# Editing a minibinder against a Nif11 family protein

The target is a Nif11 family protein from Actinomycetes.

Target sequence: MTTTNVIEFLRTVAARPDVLDSLKTRSKDDVIDAAAGFGYPFSEADFDSIIWDLEAKLAGKRGEQFDPQFSLWQTMWGKYYLEYLVLDLVPSFVETGLI

Starting binder: SSKEEELRELRALRARMQAERRAMAEFEDGMLAWLDDAAAKHGVSAEMELDEGNPPLVAYKKMYALLKKTQRYMRIADFFLRMLNRDIERVEAQ

All structures and outcomes here were computed rather than measured, with each edit's effect inferred from a predicted complex.

## Round 1: L13I/K69H/F79Y/L84M

These edits touched both binder helices. The starting design had no reliable placement on the target, so the old residues had no contacts to assign.

Predicted binding decreased, and the starting design was kept. The variant was just as hard to place, so contacts cannot explain the loss.

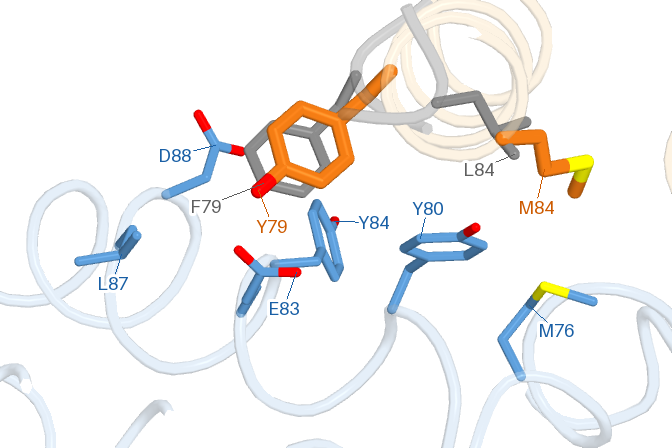
F79Y/L84M near target M76, Y80, E83 and Y84, with old side chains in gray, new ones in orange and target residues in blue. Each close-up shows one of several predicted models, with close polar atoms joined by dashes; the description keeps to bonds found in a majority of the models.

## Round 2: Y73L

Binder Y73, on the second helix, likewise had no known partner.

The prediction came out better, and Y73L became the working design. The binder now settled into a definite position, with L73 against target F70. Since this was the only edit, the smaller side chain probably fits where the tyrosine ring did not.

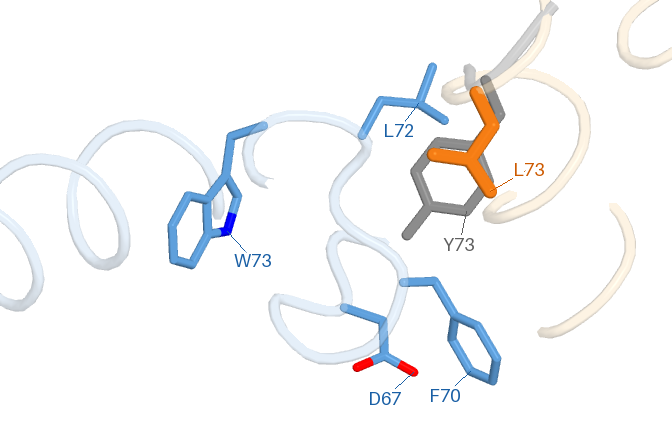
Y73L with target D67, F70, L72 and W73.

## Round 3: F80Y/L84F/D87I

Binder F80 lay against target L72, M76, Y80 and Y84. Binder L84 and D87 both touched target Y80, D87 with a hydrogen bond.

The variant was predicted to hold on far more loosely than the working design, and no clear binding arrangement survived. Isoleucine cannot make the aspartate's hydrogen bond, and the two larger side chains may have crowded the patch around target Y80.

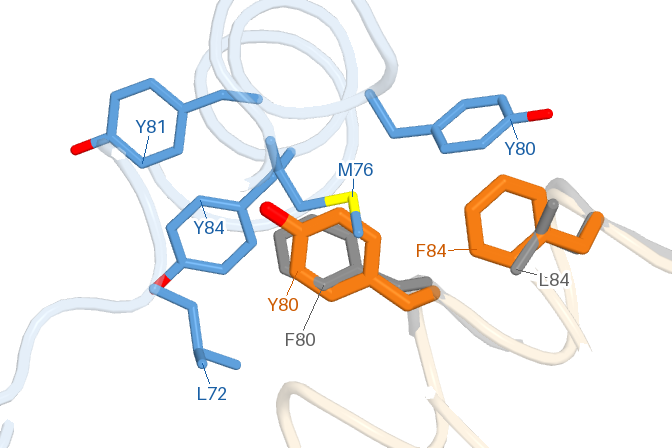
F80Y/L84F laid onto the earlier design's pose, with target L72, M76, Y80, Y81 and Y84.

## Round 4: K69N/I76V/L84M/D87F

Binder K69 touched target Q65 and formed a salt bridge with target D67. Binder I76 met target Y84, while L84 and D87 rested on target Y80.

Modelling suggested poorer binding, and the edits were dropped. The complex became uncertain. Giving up both a salt bridge and a hydrogen bond could account for that, though no single edit can be blamed.

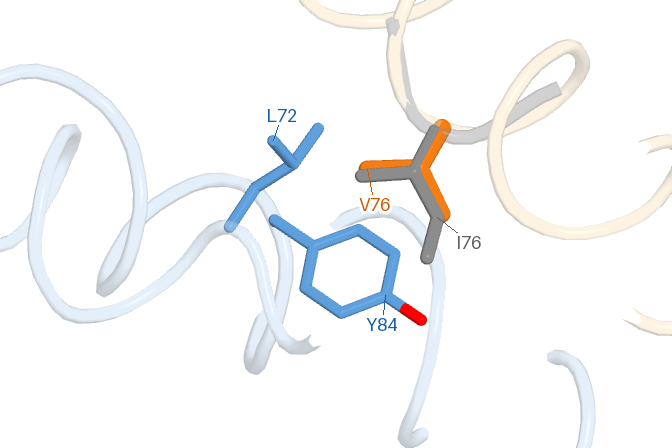
I76V laid onto the earlier design's pose, with target L72 and Y84.

## Round 5: L13Q/R72E/F80E/L84M

Binder L13, on the first helix, touched target M76 and K79. Binder R72 paired with target E55 and E64, while F80 and L84 lay on the hydrophobic patch.

Predicted engagement faded sharply, and the binder lost its defined position. One new glutamate would face two acidic residues and the other a nonpolar surface, both likely to be costly.

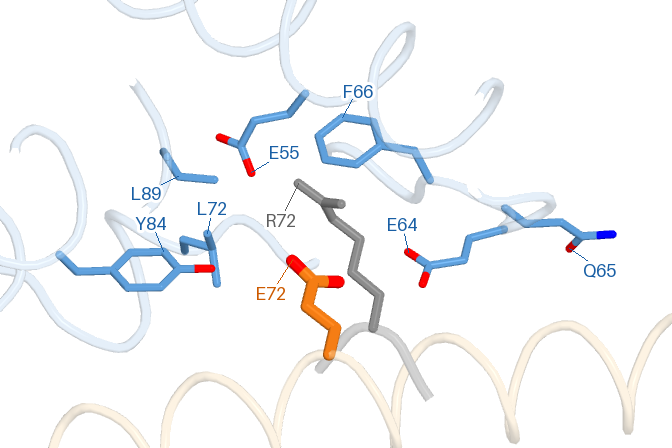
R72E with target E55, E64, Q65, F66 and Y84.

## Round 6: K68F/R72H

Binder K68 lay along target E64, and binder R72 held its salt bridges to target E55 and E64.

Predicted affinity stood below that of the working design, with no dependable structure for the complex. Removing two positive charges beside an acidic stretch may have been too much at once.

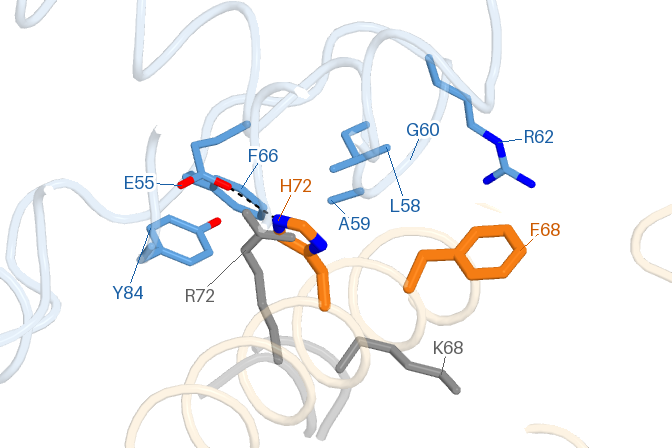
K68F/R72H with target E55, A59, R62 and F66.

## Round 7: R86Y

Binder R86 formed a salt bridge with target E83, but also sat near the like charge of target K24.

Computed binding went down, and the variant could not be placed reliably. This lone edit suggests that the salt bridge was worth more than any relief from repulsion.

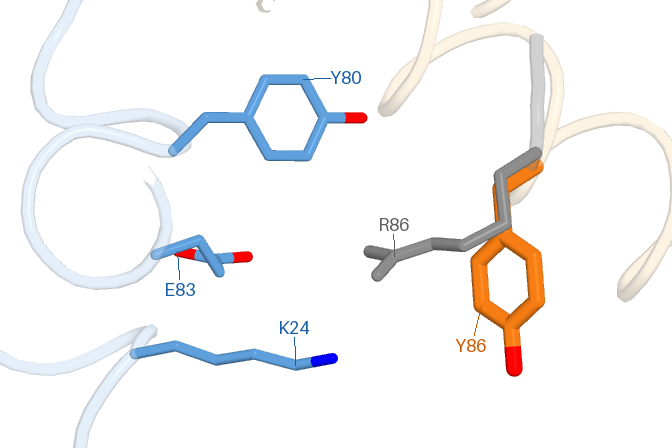
R86Y with target K24, Y80 and E83.

## Round 8: L73R/D87K

Binder L73 touched target F70, and binder D87 was hydrogen-bonded to target Y80.

The prediction was far worse, leaving the binder's placement unresolved. Arginine may be too long for position 73, and lysine cannot accept a hydrogen bond from a tyrosine hydroxyl as aspartate can.

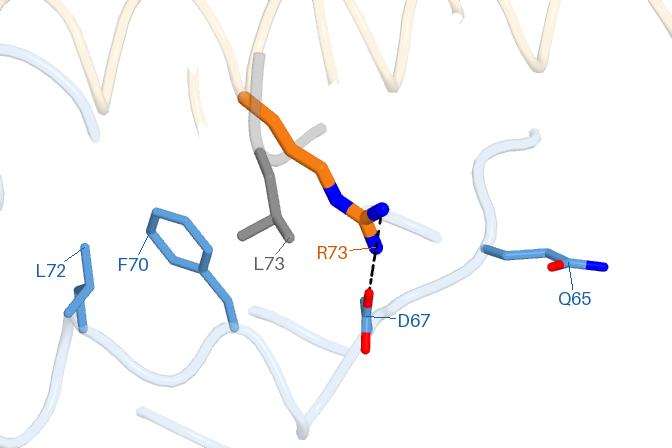
L73R with target Q65, D67, F70 and L72.

## Round 9: R72M/F80L/L84F

Binder R72 bridged target E55 and E64, F80 sat among the target's hydrophobic residues, and L84 met target Y80.

The modelled hold on the target loosened, and no convincing complex emerged. Methionine offers the glutamates no polar partner, and leucine probably covers less of the patch than phenylalanine.

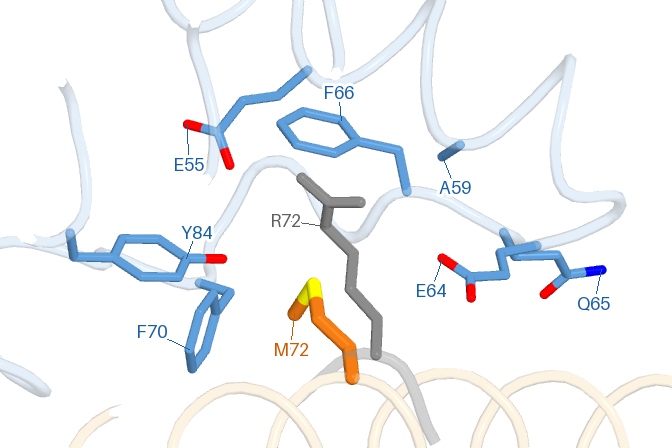
R72M with target E55, A59, E64 and F66.

## Round 10: R72N/R75I/A77R/L84G

Binder R72 and R75 both paired with target E64, and both lay near target R62. Binder A77 had no consistent partner, and L84 touched target Y80.

The variant was expected to bind much worse, and its position became uncertain. Both arginines serving target E64 were gone, and glycine may also have weakened the helix.

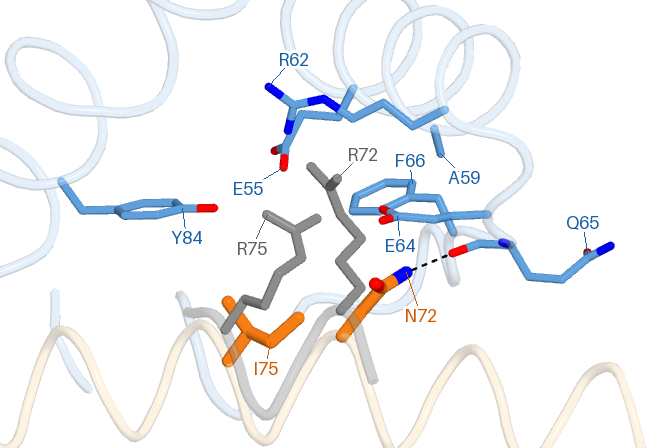
R72N/R75I with target E55, R62, E64 and F66.

## Round 11: R16F/L73N

Binder R16, on the first helix, made no lasting contact. Binder L73 rested on target F70.

Predicted engagement strengthened greatly, and this became the working design. Binder F16 reached target L72, while N73 kept the F70 contact and added a hydrogen bond to target D67. Binder M24 also met target F70, although binder K69 lost its salt bridge.

Asparagine seems to suit a spot between an acid and an aromatic ring, and phenylalanine adds hydrophobic contact. The gain cannot be divided between them.

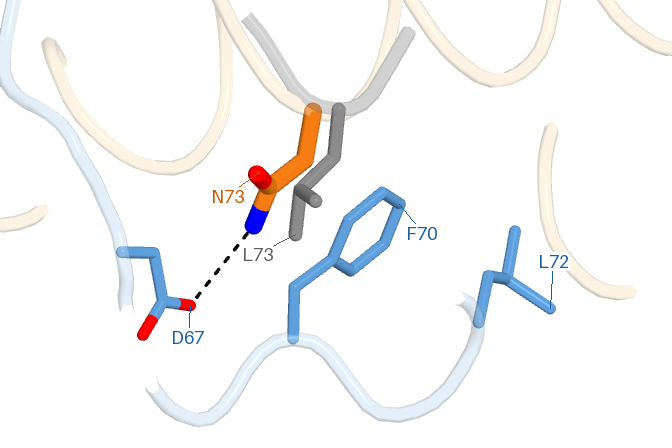
L73N with target D67, F70 and L72.

## Round 12: A65G/R72H/R75E

Binder A65 only grazed target Q65. Binder R72 paired with target E55 and E64, and R75 with E64.

Computed affinity fell far below that of the working design. Binder G65 still grazed target Q65, H72 only brushed target E55, E64 and Y84, and E75 found no stable partner. Swapping both arginines, one for an acid, probably cost the binder its grip on the glutamates.

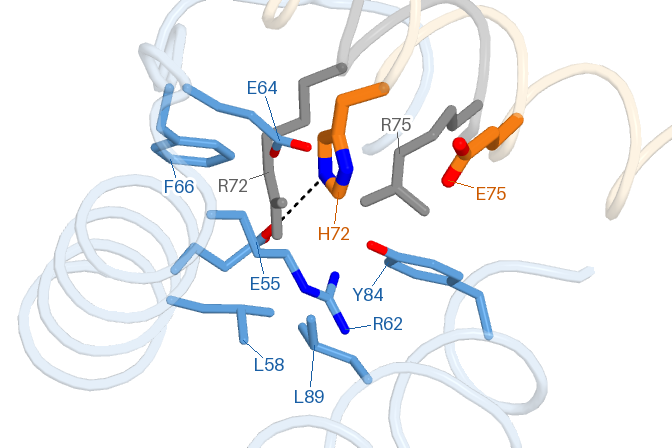
R72H/R75E with target E55, R62, E64 and Y84.

## Round 13: K69F/R72H/N73R/F80H

Binder K69 touched target Q65 and D67, R72 held the glutamates, N73 bonded to target D67, and F80 covered the hydrophobic patch.

Predicted binding dropped steeply, with no trustworthy arrangement left. Four interface positions changed together, so the cause is unclear, though a long side chain at 73 and a polar one at 80 are plausible contributors.

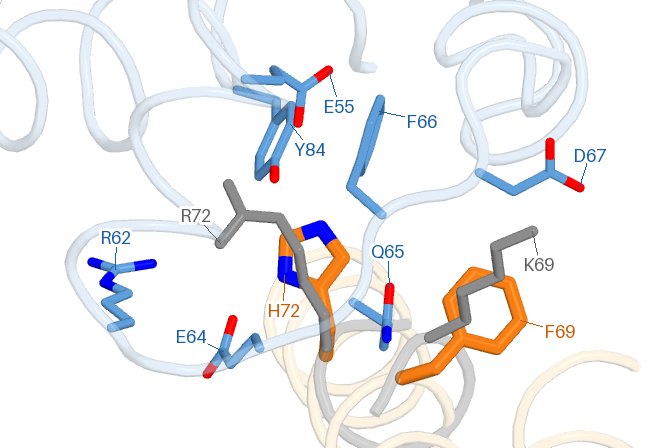
K69F/R72H with target E55, E64, Q65 and D67.

## Round 14: K68R/R72H/I76V

Binder K68 touched target E64. Binder R72 paired with target E55 and E64 near the positive R62, and I76 met target F70, W73 and Y84.

The prediction improved, and all three edits were carried forward. Binder R68 hydrogen-bonded to the backbone of target G63, and its own backbone bonded to that of target Q65. Binder H72 hydrogen-bonded to both glutamates and touched target A59 and F66. Binder V76 kept the same aromatic partners, while F16 lost target L72.

Histidine may satisfy the acids without repelling target R62. R72H had appeared in three losing variants, however, so its value seems to depend on its neighbors, here including arginines at both 68 and 75.

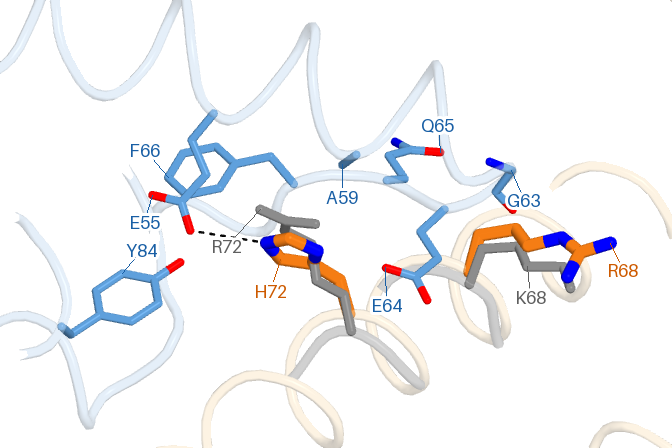
K68R/R72H with target E55, A59, G63, E64, Q65 and F66.

## Round 15: R68Q/K69H/N73Y/L84M

Binder R68 and K69 lay along the target loop from G63 to D67. Binder N73 bonded to target D67, and L84 touched target Y80.

The binder was predicted to hold on much more loosely. Yet Q68 and H69 made new hydrogen bonds to target Q65, Y73 bonded to the backbone of target D67 and F70, and M84 still met target Y80. Binder H72 lost target A59.

These contacts do not explain so large a drop. Tyrosine at 73 had also compared poorly in round 2, so its bulk is a suspect.

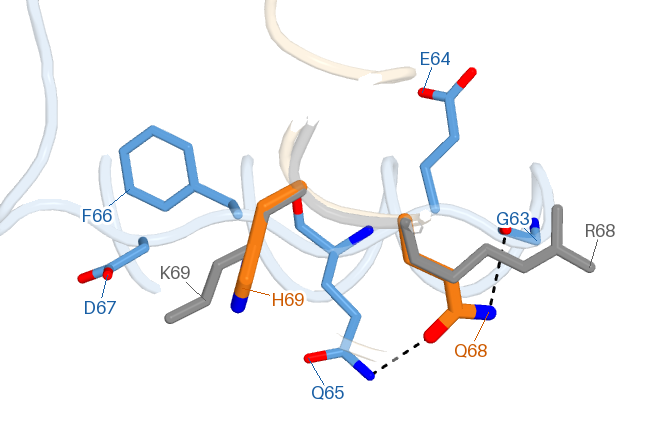
R68Q/K69H with target G63, E64, Q65, F66 and D67.

## Round 16: H72R/N73F

Binder H72 bonded to target E55 and E64, and N73 bonded to target D67 while touching F70.

Modelling pointed to much weaker binding. Binder R72 paired with target E55 but no longer met E64, and F73 traded target D67 and F70 for W73. Binder R68 shifted to target R62 and E64, losing Q65. Arginine at 72 had served in earlier working designs, so the ring at 73 is the likelier cause, though it was not tested alone.

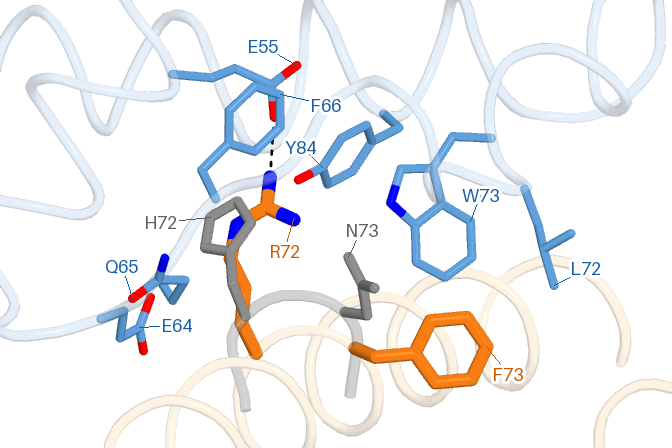
H72R/N73F with target E55, E64, F66 and W73.

## Round 17: M17L/F27R/A65I/L84A

Binder M17 touched target L72 and M76, and F27 had no regular partner. Binder A65 skimmed target Q65, and L84 met target Y80.

Predicted engagement grew, giving a new working design. Binder L17 kept only target M76, while F16 regained target L72 and added T75. Binder A84 still touched target Y80, and contacts at 27 and 65 were unchanged. Shorter side chains at 17 and 84 may have let the helices settle better, but no edit was isolated.

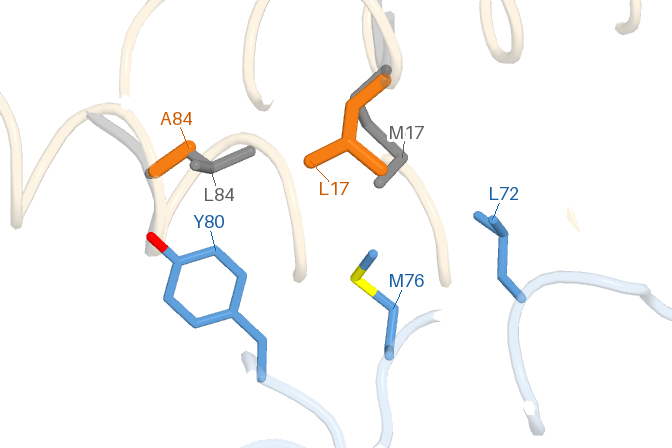
M17L/L84A with target L72, M76 and Y80.

## Round 18: R75D/F80Y

Binder R75 paired with target E64 and lay against R62. Binder F80 touched target L72, M76, Y80, Y81 and Y84.

Predicted affinity stood below that of the working design, which was kept. Binder D75 put a negative charge beside target E64. Binder Y80 bonded to the backbone of target L72 but lost target Y81 and Y84. Binder F16 and R68 also shed contacts, while K69 gained target F66. Repulsion and poorer aromatic packing probably outweighed the new bond.

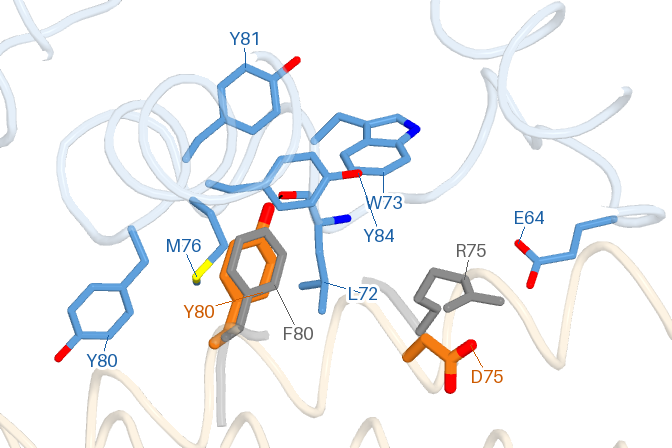
R75D/F80Y with target E64, L72, Y80, Y81 and Y84.

## The final design

The best design came from round 17. It carries R16F/M17L/F27R/A65I/K68R/R72H/Y73N/I76V/L84A, has a confidently modelled interface, and is predicted to bind far better than the starting design.

Final binder: SSKEEELRELRALRAFLQAERRAMAEREDGMLAWLDDAAAKHGVSAEMELDEGNPPLVAYKKMYILLRKTQHNMRVADFFLRMANRDIERVEAQ

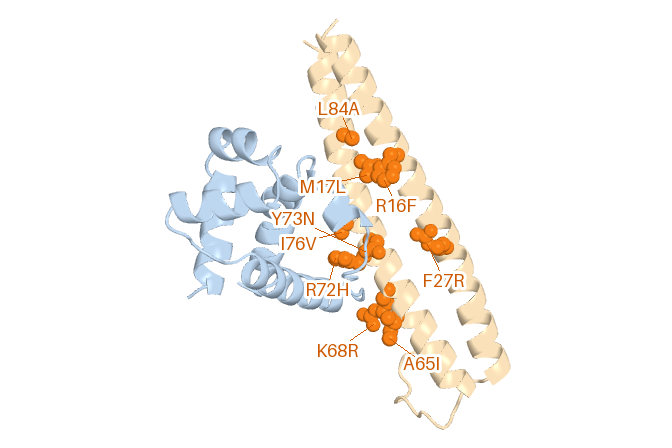
The whole final complex, with the target in pale blue, the binder in pale orange and side chains that differ from the start as orange spheres.

## What this target wants from a binder

Along target E55 and the loop from G63 to D67, the predictions favor hydrogen-bond donors and positive charge. That means arginine at binder 68 and 75, with histidine at 72 in that company. Binder 73 does best with a compact side chain, with asparagine reaching both target D67 and F70.

On the target's hydrophobic face, they favor phenylalanine at binder 80, flanked by V76 and F79, with L13, F16, L17 and M24 contributing from the first helix. Alanine suffices at 84. Toward the end of the second helix, they favor keeping binder R86 for target E83 and binder D87 for target Y80.

They argue against acids at binder 72 or 75, rings or arginine at 73, and larger residues at 84. Every variant that replaced binder F80 or D87 also fared worse. Most of this evidence comes from combined edits, with only Y73L and R86Y tested alone.